A binder for this site has to cover greasy and aromatic side chains while accommodating the charged and polar groups among them. The target is an aminoglycoside phosphotransferase domain-containing protein from Actinomycetes, and the site spans strands bearing tryptophans, a helical stretch bearing leucines, and nearby loops. All structures and binding outcomes here come from computed models of the complex and assessments of their interfaces, with nothing measured.

Target sequence: MNLAELARVLELIGIAPQVLALGGHADYSWCVEQAADGSWEVYWLERGNKNSLVRLNTETDACHQLLGRLAYSQLLAGAIRPASAPTS

Starting minibinder, 76 residues: MSELERRLEEALRRYEEEGDVEALKEFIDELVEEVSEESGKSPEELRNEIYDRIFKAAVPVEVIREFLLEIIRKNQ

Modelled complex:
């Protein structure tokens, strides 16, 4: 999974692109970017602070980390429903 | 720490550790009822704003804590 695919998938699960900074950083956004040492950082940037910062070795692992976090949160909030849910 | 702050921490613990989003929503609903009159907004209007701030971007728990603590302390 790369950043372009991550952006598409996150939109499908109800995450607005306005709260994402994929391949860079922006205030009040989830950020995924490669640091100068080649590691990948995933965090929520707010008021200059990196919140829930995680460092990973690869772009794929960084993409999966953010997708897993946001998909889980959307599922808990009821924004995502199980595809095989019982009939009404 | 106030009783309301204690209840916030327990709701956040249940949300983060147990996936209990209803515990957090119930706390927010109760908080909204206590503070809505001072806000100049209806309880429903304030609740929707808080829900949007927290759940729309799926912000981290430490951000949720800071945001809700500001609301609690503003009304003390």
């Amino acid at each position: 999974m790369n950043l372009a695919e991550l952006a598409r998938v996150l939109e499908l699960i109800g995450i607005a692109p306005q709260v994402l900074a994929l391949g860079g950083h922006a205030d009040y956004s989830w950020c995924v970017e490669q640091a100068a040492d080649g590691s990948w950082e995933v965090y929520w940037l707010e008021r200059g602070n990196k919140n829930s910062l995680v460092r990973l070795n690869t772009e794929t692992d960084a993409c999966h980390q953010l997708l897993g976090r946001l998909a889980y949160s959307q599922l808990l909030a009821g924004a995502i429903r199980p595809a095989s849910a019982p009939t009404s | 720490m106030s009783e309301l702050e204690r209840r916030l921490e327990e709701a956040l613990r249940r949300y983060e550790e147990e996936g209990d989003v209803e515990a957090l929503k119930e706390f927010i609903d109760e908080l909204v009822e206590e503070v809505s009159e001072e806000s100049g907004k209806s309880p429903e209007e304030l609740r929707n704003e808080i829900y949007d701030r927290i759940f729309k971007a799926a912000v981290p728990v430490e951000v949720i804590r800071e945001f809700l603590l500001e609301i609690i302390r503003k009304n003390q």

Each candidate is made from the working design, the best one so far, and compared with it.

What does Glu70Asp, in the binder's fourth helix, do? Predicted affinity stays about the same. Glu70 forms a salt bridge with target Arg47, whereas the shorter aspartate finds no steady partner. Binder Glu66 pairs with Arg47 instead, which may make up for the loss. The working design keeps Glu70.

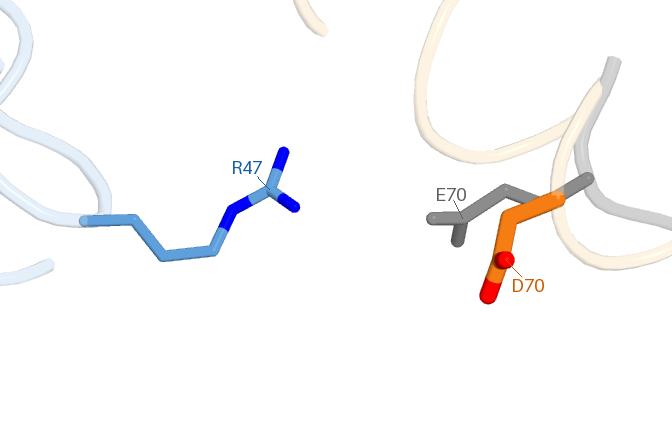
Glu70Asp beside target Arg47, with the old side chain in gray, the new one in orange and the target's residues in blue. The close-ups each come from a single predicted structure, whose polar contacts are dashed; the discussion ignores those that don't recur across predictions.

How does Ala58Tyr fare, in the loop between the binder's third and fourth helices? Computed binding goes up. Alanine only grazes target Trp30, Leu70 and Ser73. Tyrosine lies against target Ile15, Leu70, Ser73, Gln74 and Ala77 and hydrogen bonds to Gln74, while binder Lys56 gains contact with target Val19. The ring probably fills space that alanine leaves empty, and tyrosine's mix of nonpolar surface and polar hydroxyl suits this mixed patch. The substitution is carried forward.

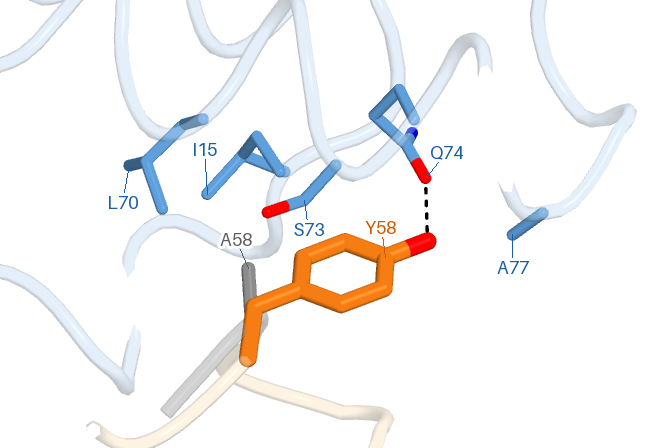
Ala58Tyr with target Ile15, Leu70, Ser73, Gln74 and Ala77.

What follows from Val21Leu, in the binder's second helix? This candidate is predicted to bind more tightly. Valine rests against target Leu76, and leucine, longer by one carbon, reaches both Leu76 and Ala77. Covering more of this nonpolar part of the target helix is the likely benefit. Leu21 joins the working design.

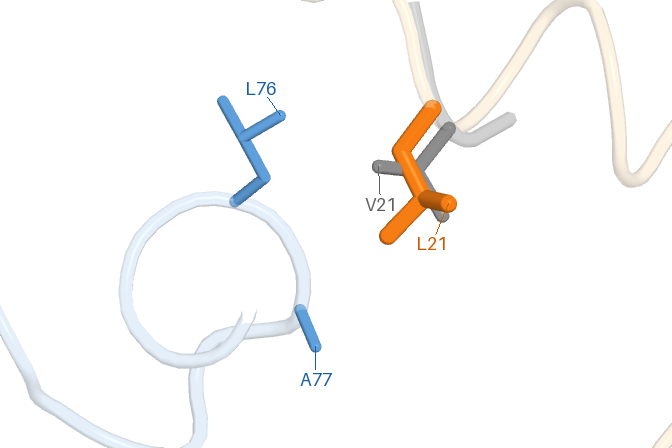
Val21Leu with target Leu76 and Ala77.

And Val59Pro, in the binder's loop? Predicted affinity increases. Both valine and proline sit against target Trp44, so the contact changes lie elsewhere. Binder Val63 now meets Trp44, and the bridge from binder Glu70 to target Arg47, absent from the preceding model, returns. Meanwhile binder Lys56 loses its packing against target Val19, Tyr58 leaves target Ala77, and Glu62 loses its hydrogen bond to the backbone of target Ser52. Proline restricts the backbone and may hold the loop in a shape that fits the tryptophan. Pro59 is kept.

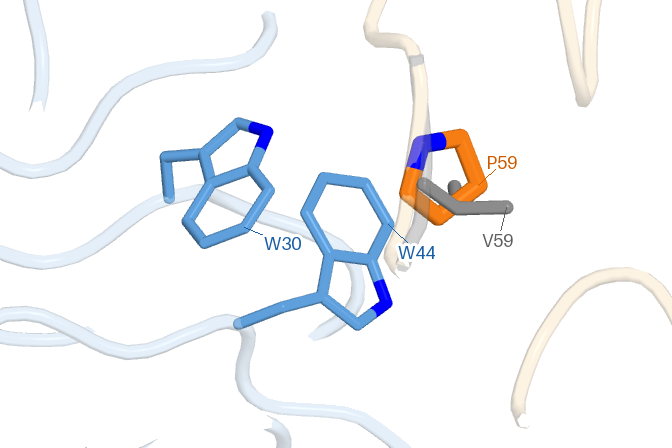
Val59Pro with target Trp30 and Trp44.

What happens with Pro59Phe at the same position? Computed binding goes down sharply. Proline lies against target Trp44, but the phenylalanine candidate cannot be placed on the target with confidence. An aromatic ring can stack with tryptophan in principle, yet here the extra bulk or the loss of proline's constraint may upset the loop. Pro59 stays.

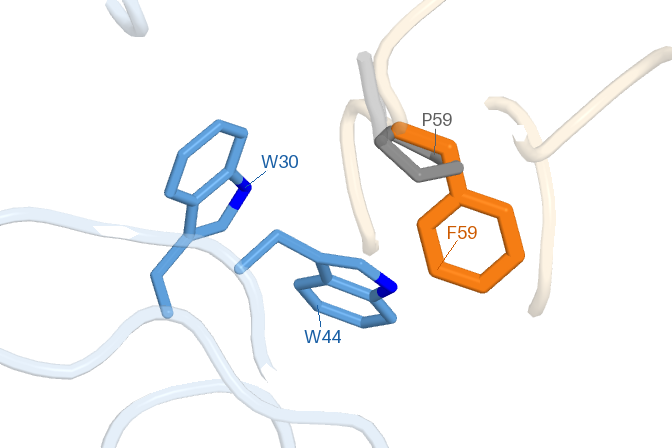
Pro59Phe with target Trp30 and Trp44.

How does the design respond to Glu62Asp, in its fourth helix? Computed binding is essentially unchanged. Although Glu62 touches target Asn51 and Ser52 in the starting design, it has no lasting contact in the working design, and neither does aspartate. Shortening it seems to leave little to gain or lose, and Glu62 remains.

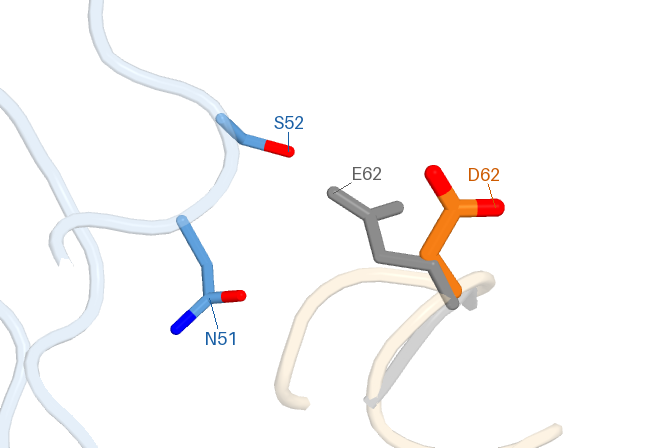
Glu62Asp with target Asn51 and Ser52.

What is the effect of Ala57Leu, in the binder's third helix? The candidate is predicted to bind far more weakly. Alanine tucks against target Val19 and Trp44 while its backbone hydrogen bonds to target Trp30. With leucine, no reliable arrangement of the complex emerges. The surroundings are nonpolar, so the trouble is probably size: a larger side chain could prevent the backbone's close approach. Ala57 is retained.

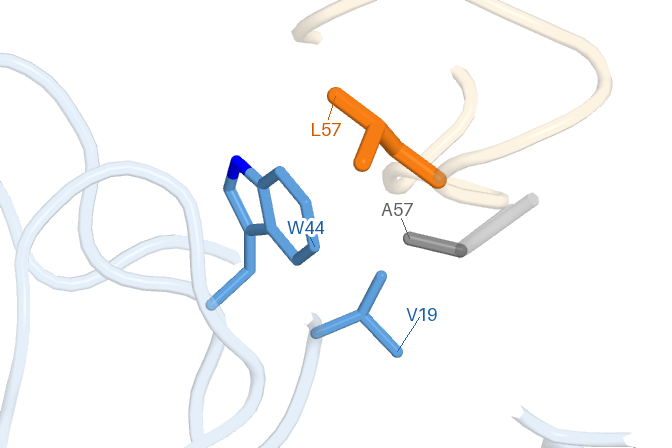
Ala57Leu with target Val19 and Trp44.

What about Glu62Gln, which removes a charge from the binder's fourth helix? Predicted affinity holds about level. Glutamine has much the same length as glutamate and likewise makes no steady contact with the target. The charge here appears to matter little, and the substitution is not adopted.

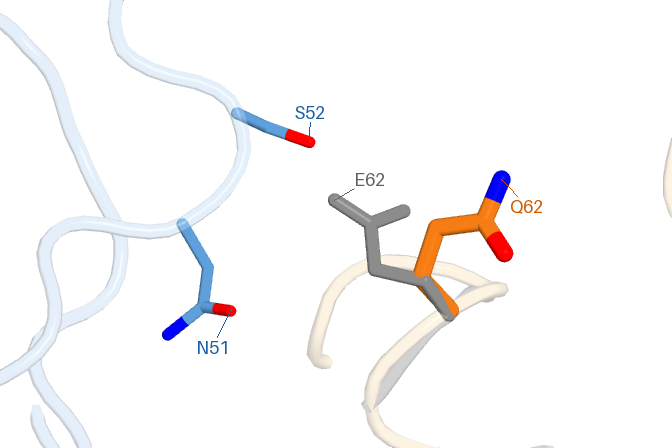
Glu62Gln with target Asn51 and Ser52.

Where does Lys56Ala, in the binder's third helix, lead? This candidate is predicted to bind about as tightly as the working design. Lysine only brushes target Ile15 and Val19, and alanine does the same. That suggests the long, positively charged side chain adds little at this edge of the interface. The working design keeps Lys56.

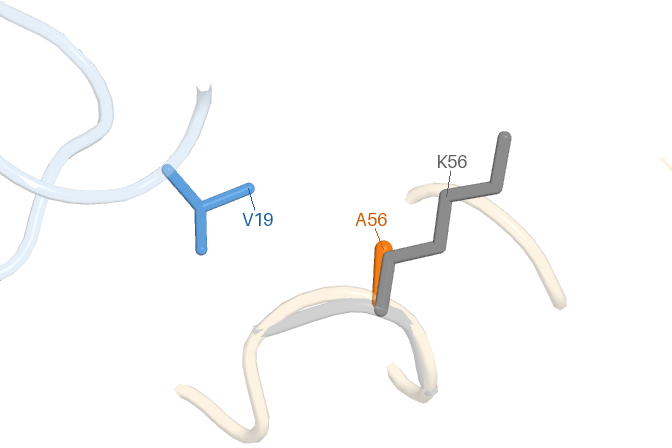
Lys56Ala with target Val19.

How does Ala57Tyr, one residue further along the binder, compare? Predicted affinity decreases greatly. Tyrosine still touches target Val19 but loses alanine's packing against Trp44 and its backbone hydrogen bond to Trp30. Binder Leu21 also leaves target Leu76, and binder Tyr58 loses its contact with target Leu70 and its hydrogen bond to Gln74.

New contacts form between binder Tyr15 and target Leu76 and between binder Phe55 and target Ala77, along with a backbone hydrogen bond from binder Glu16 to target Tyr72. Together these changes suggest that the large ring pushes the binder into a different, less favorable position. Ala57 stays.

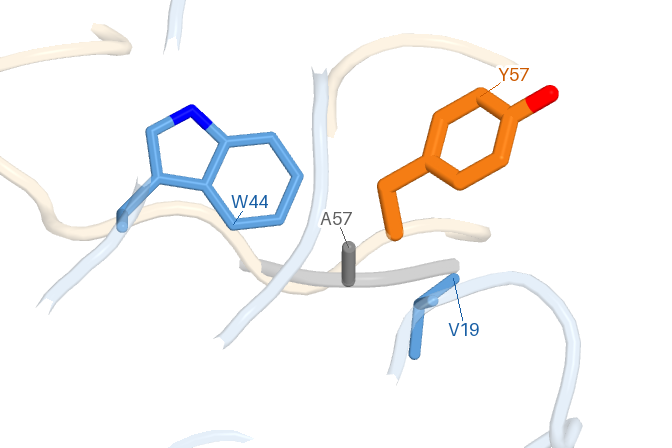
Ala57Tyr with target Val19 and Trp44.

What does Glu70Asp do now that the binder carries Val21Leu/Ala58Tyr/Val59Pro? Computed binding hardly moves. The salt bridge to target Arg47 is again lost, and this time no replacement appears. The bridge may simply be worth little, as is common for charge pairs exposed to water. Glu70 is left in place.

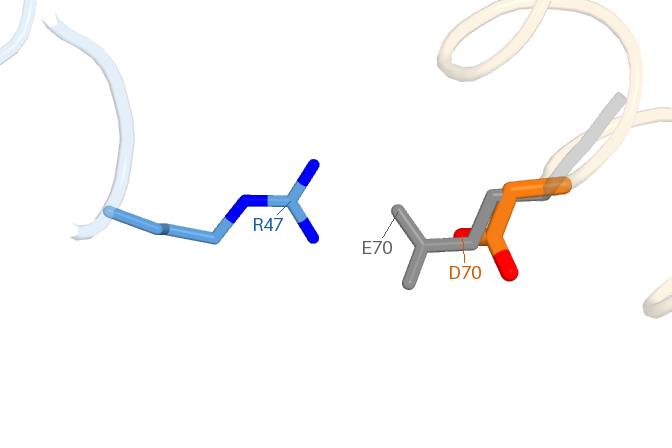
Glu70Asp with target Arg47.

What comes of Arg53Leu, in the binder's third helix? Computed binding goes down. Arginine lies against target Tyr28 and forms a salt bridge with Glu46, although it also sits near the like charge of target Arg47. Leucine, shorter and uncharged, keeps no steady contact. The bridge and the aromatic packing together seem to outweigh any repulsion, so Arg53 remains.

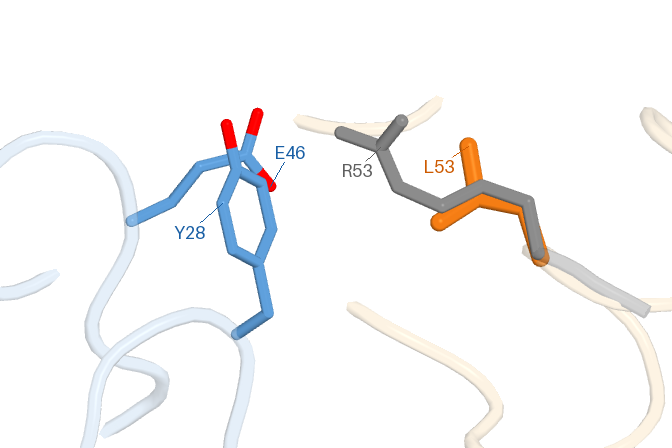
Arg53Leu with target Tyr28 and Glu46.

How does Pro60Asp, in the binder's loop, turn out? Predicted affinity decreases steeply. Proline nestles among target Trp30, Trp44, Asn51 and Ser52, while the aspartate candidate has no dependable modelled position. Burying a carboxylate against two tryptophans would cost it favorable contact with water, and the loop may also lose rigidity. Pro60 is retained.

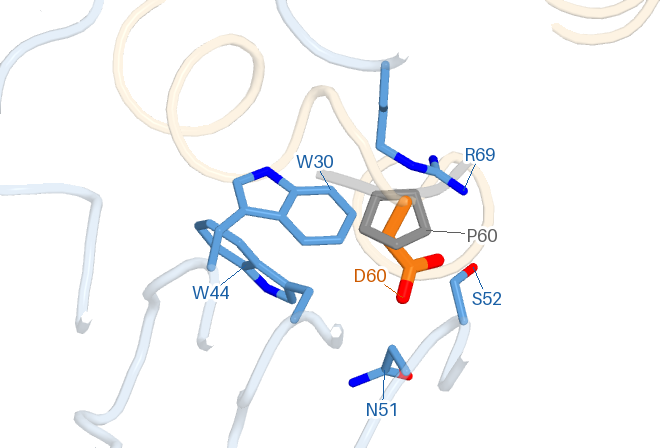
Pro60Asp laid onto the earlier design's pose, with target Trp30, Trp44, Asn51, Ser52 and Arg69.

And Pro59Ser, next door in the loop? This candidate is predicted to bind much more weakly. Proline's fit against target Trp44 gives way to a complex too uncertain to interpret. Serine is small, so bulk alone cannot explain the results at this position. Proline's combination of a compact nonpolar ring and a constrained backbone is the more plausible requirement, and Pro59 stays.

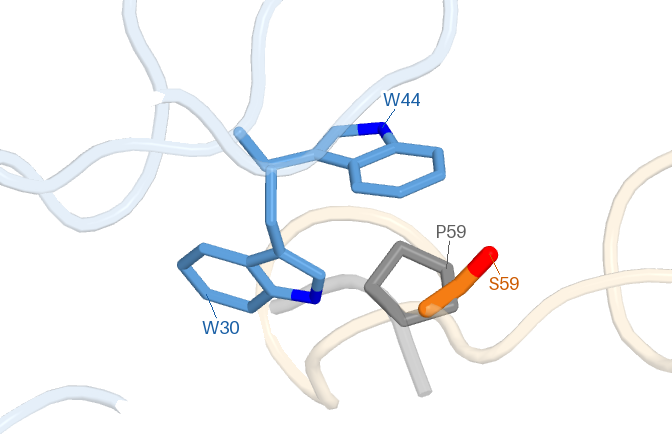
Pro59Ser with target Trp30 and Trp44.

What is the result of Tyr58Gly, also in the binder's loop? Computed binding goes down by a wide margin. Tyrosine contacts target Ile15, Leu70, Ser73 and Gln74 and hydrogen bonds to Gln74, but with glycine the binder's placement is unresolved. Since the starting design has a defined interface with only alanine here, glycine's flexibility may add to the cost of losing the ring. Tyr58 is kept.

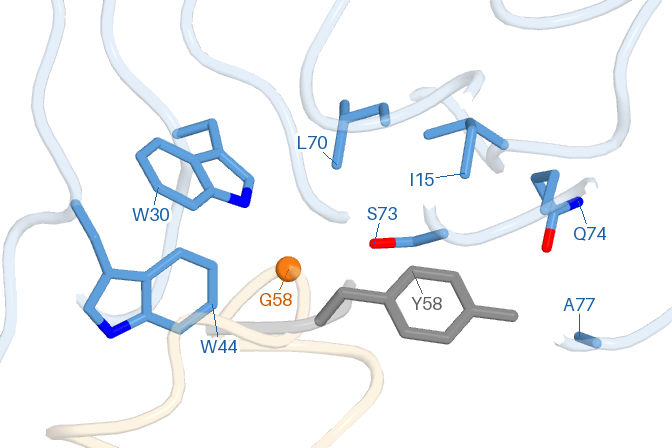
Tyr58Gly laid onto the earlier design's pose, with target Ile15, Trp30, Trp44, Leu70, Ser73, Gln74 and Ala77.

How does Ala57Trp fare in the binder's third helix? Predicted affinity decreases sharply. Alanine fits against target Val19 and Trp44 and makes a backbone hydrogen bond to Trp30, whereas tryptophan yields no trustworthy model of the interface. As with leucine and tyrosine, the likely cause is lack of room. The working design keeps Ala57.

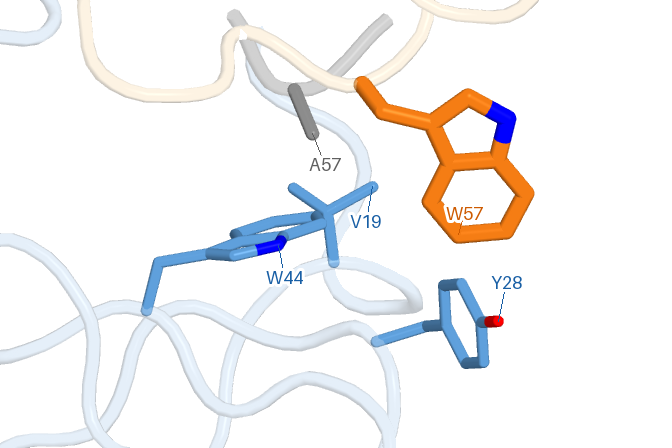
Ala57Trp with target Val19, Tyr28 and Trp44.

What does Pro59Tyr do in the binder's loop? The candidate is predicted to bind far more weakly. Where proline rests on target Trp44, no contacts can be confidently assigned to tyrosine. Like phenylalanine, it adds bulk and frees the backbone, either of which could distort the loop. Pro59 remains.

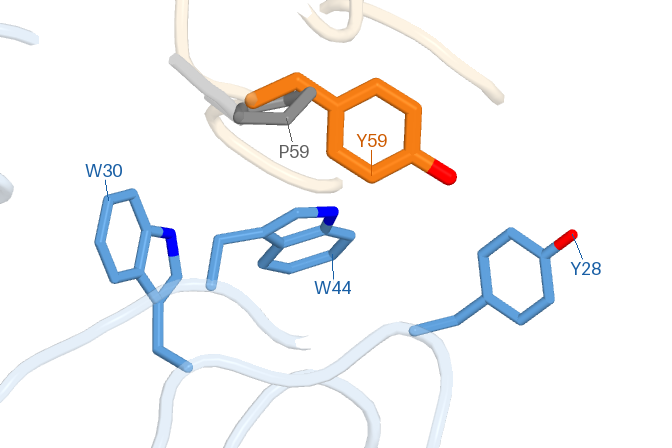
Pro59Tyr with target Tyr28, Trp30 and Trp44.

The best design overall carries Val21Leu/Ala58Tyr/Val59Pro. It is predicted to bind far more tightly than the starting design, and its interface is modelled with confidence.

Final sequence: MSELERRLEEALRRYEEEGDLEALKEFIDELVEEVSEESGKSPEELRNEIYDRIFKAYPPVEVIREFLLEIIRKNQ

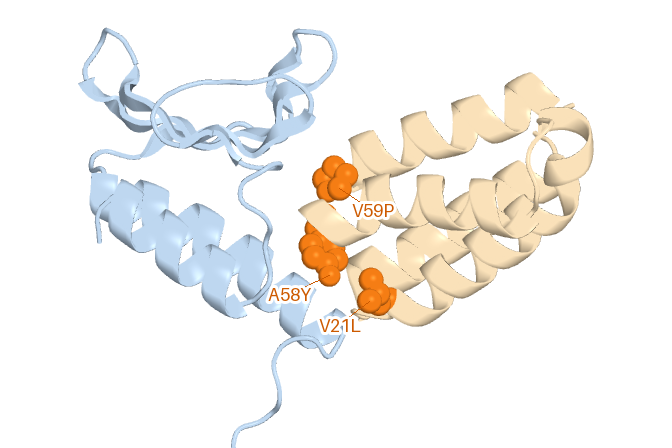
The whole final complex, with the target in pale blue, the binder in pale orange and the side chains that differ from the start as orange spheres.

The predictions favor an interface built around binder positions 57 to 60. Position 57 calls for a small side chain, alanine, which fits against target Val19 and Trp44 with its backbone bonded to Trp30. Position 58 benefits from a tyrosine that reaches target Ile15 and the helix around Leu70 and Gln74. Prolines suit positions 59 and 60, the first against target Trp44 and the second against both tryptophans. Around this core, the models favor leucine at 21 to cover target Leu76 and Ala77, and arginine at 53 to engage target Tyr28 and Glu46. Binder Val63 also touches target Trp44 and Asn51, though no candidate tests it.

Computed binding is largely indifferent to the substitutions tried at binder positions 56, 62 and 70. The changes the predictions warn against are bulky side chains at 57, glycine at 58, aromatic residues or serine at 59, aspartate at 60, and leucine in place of the arginine at 53.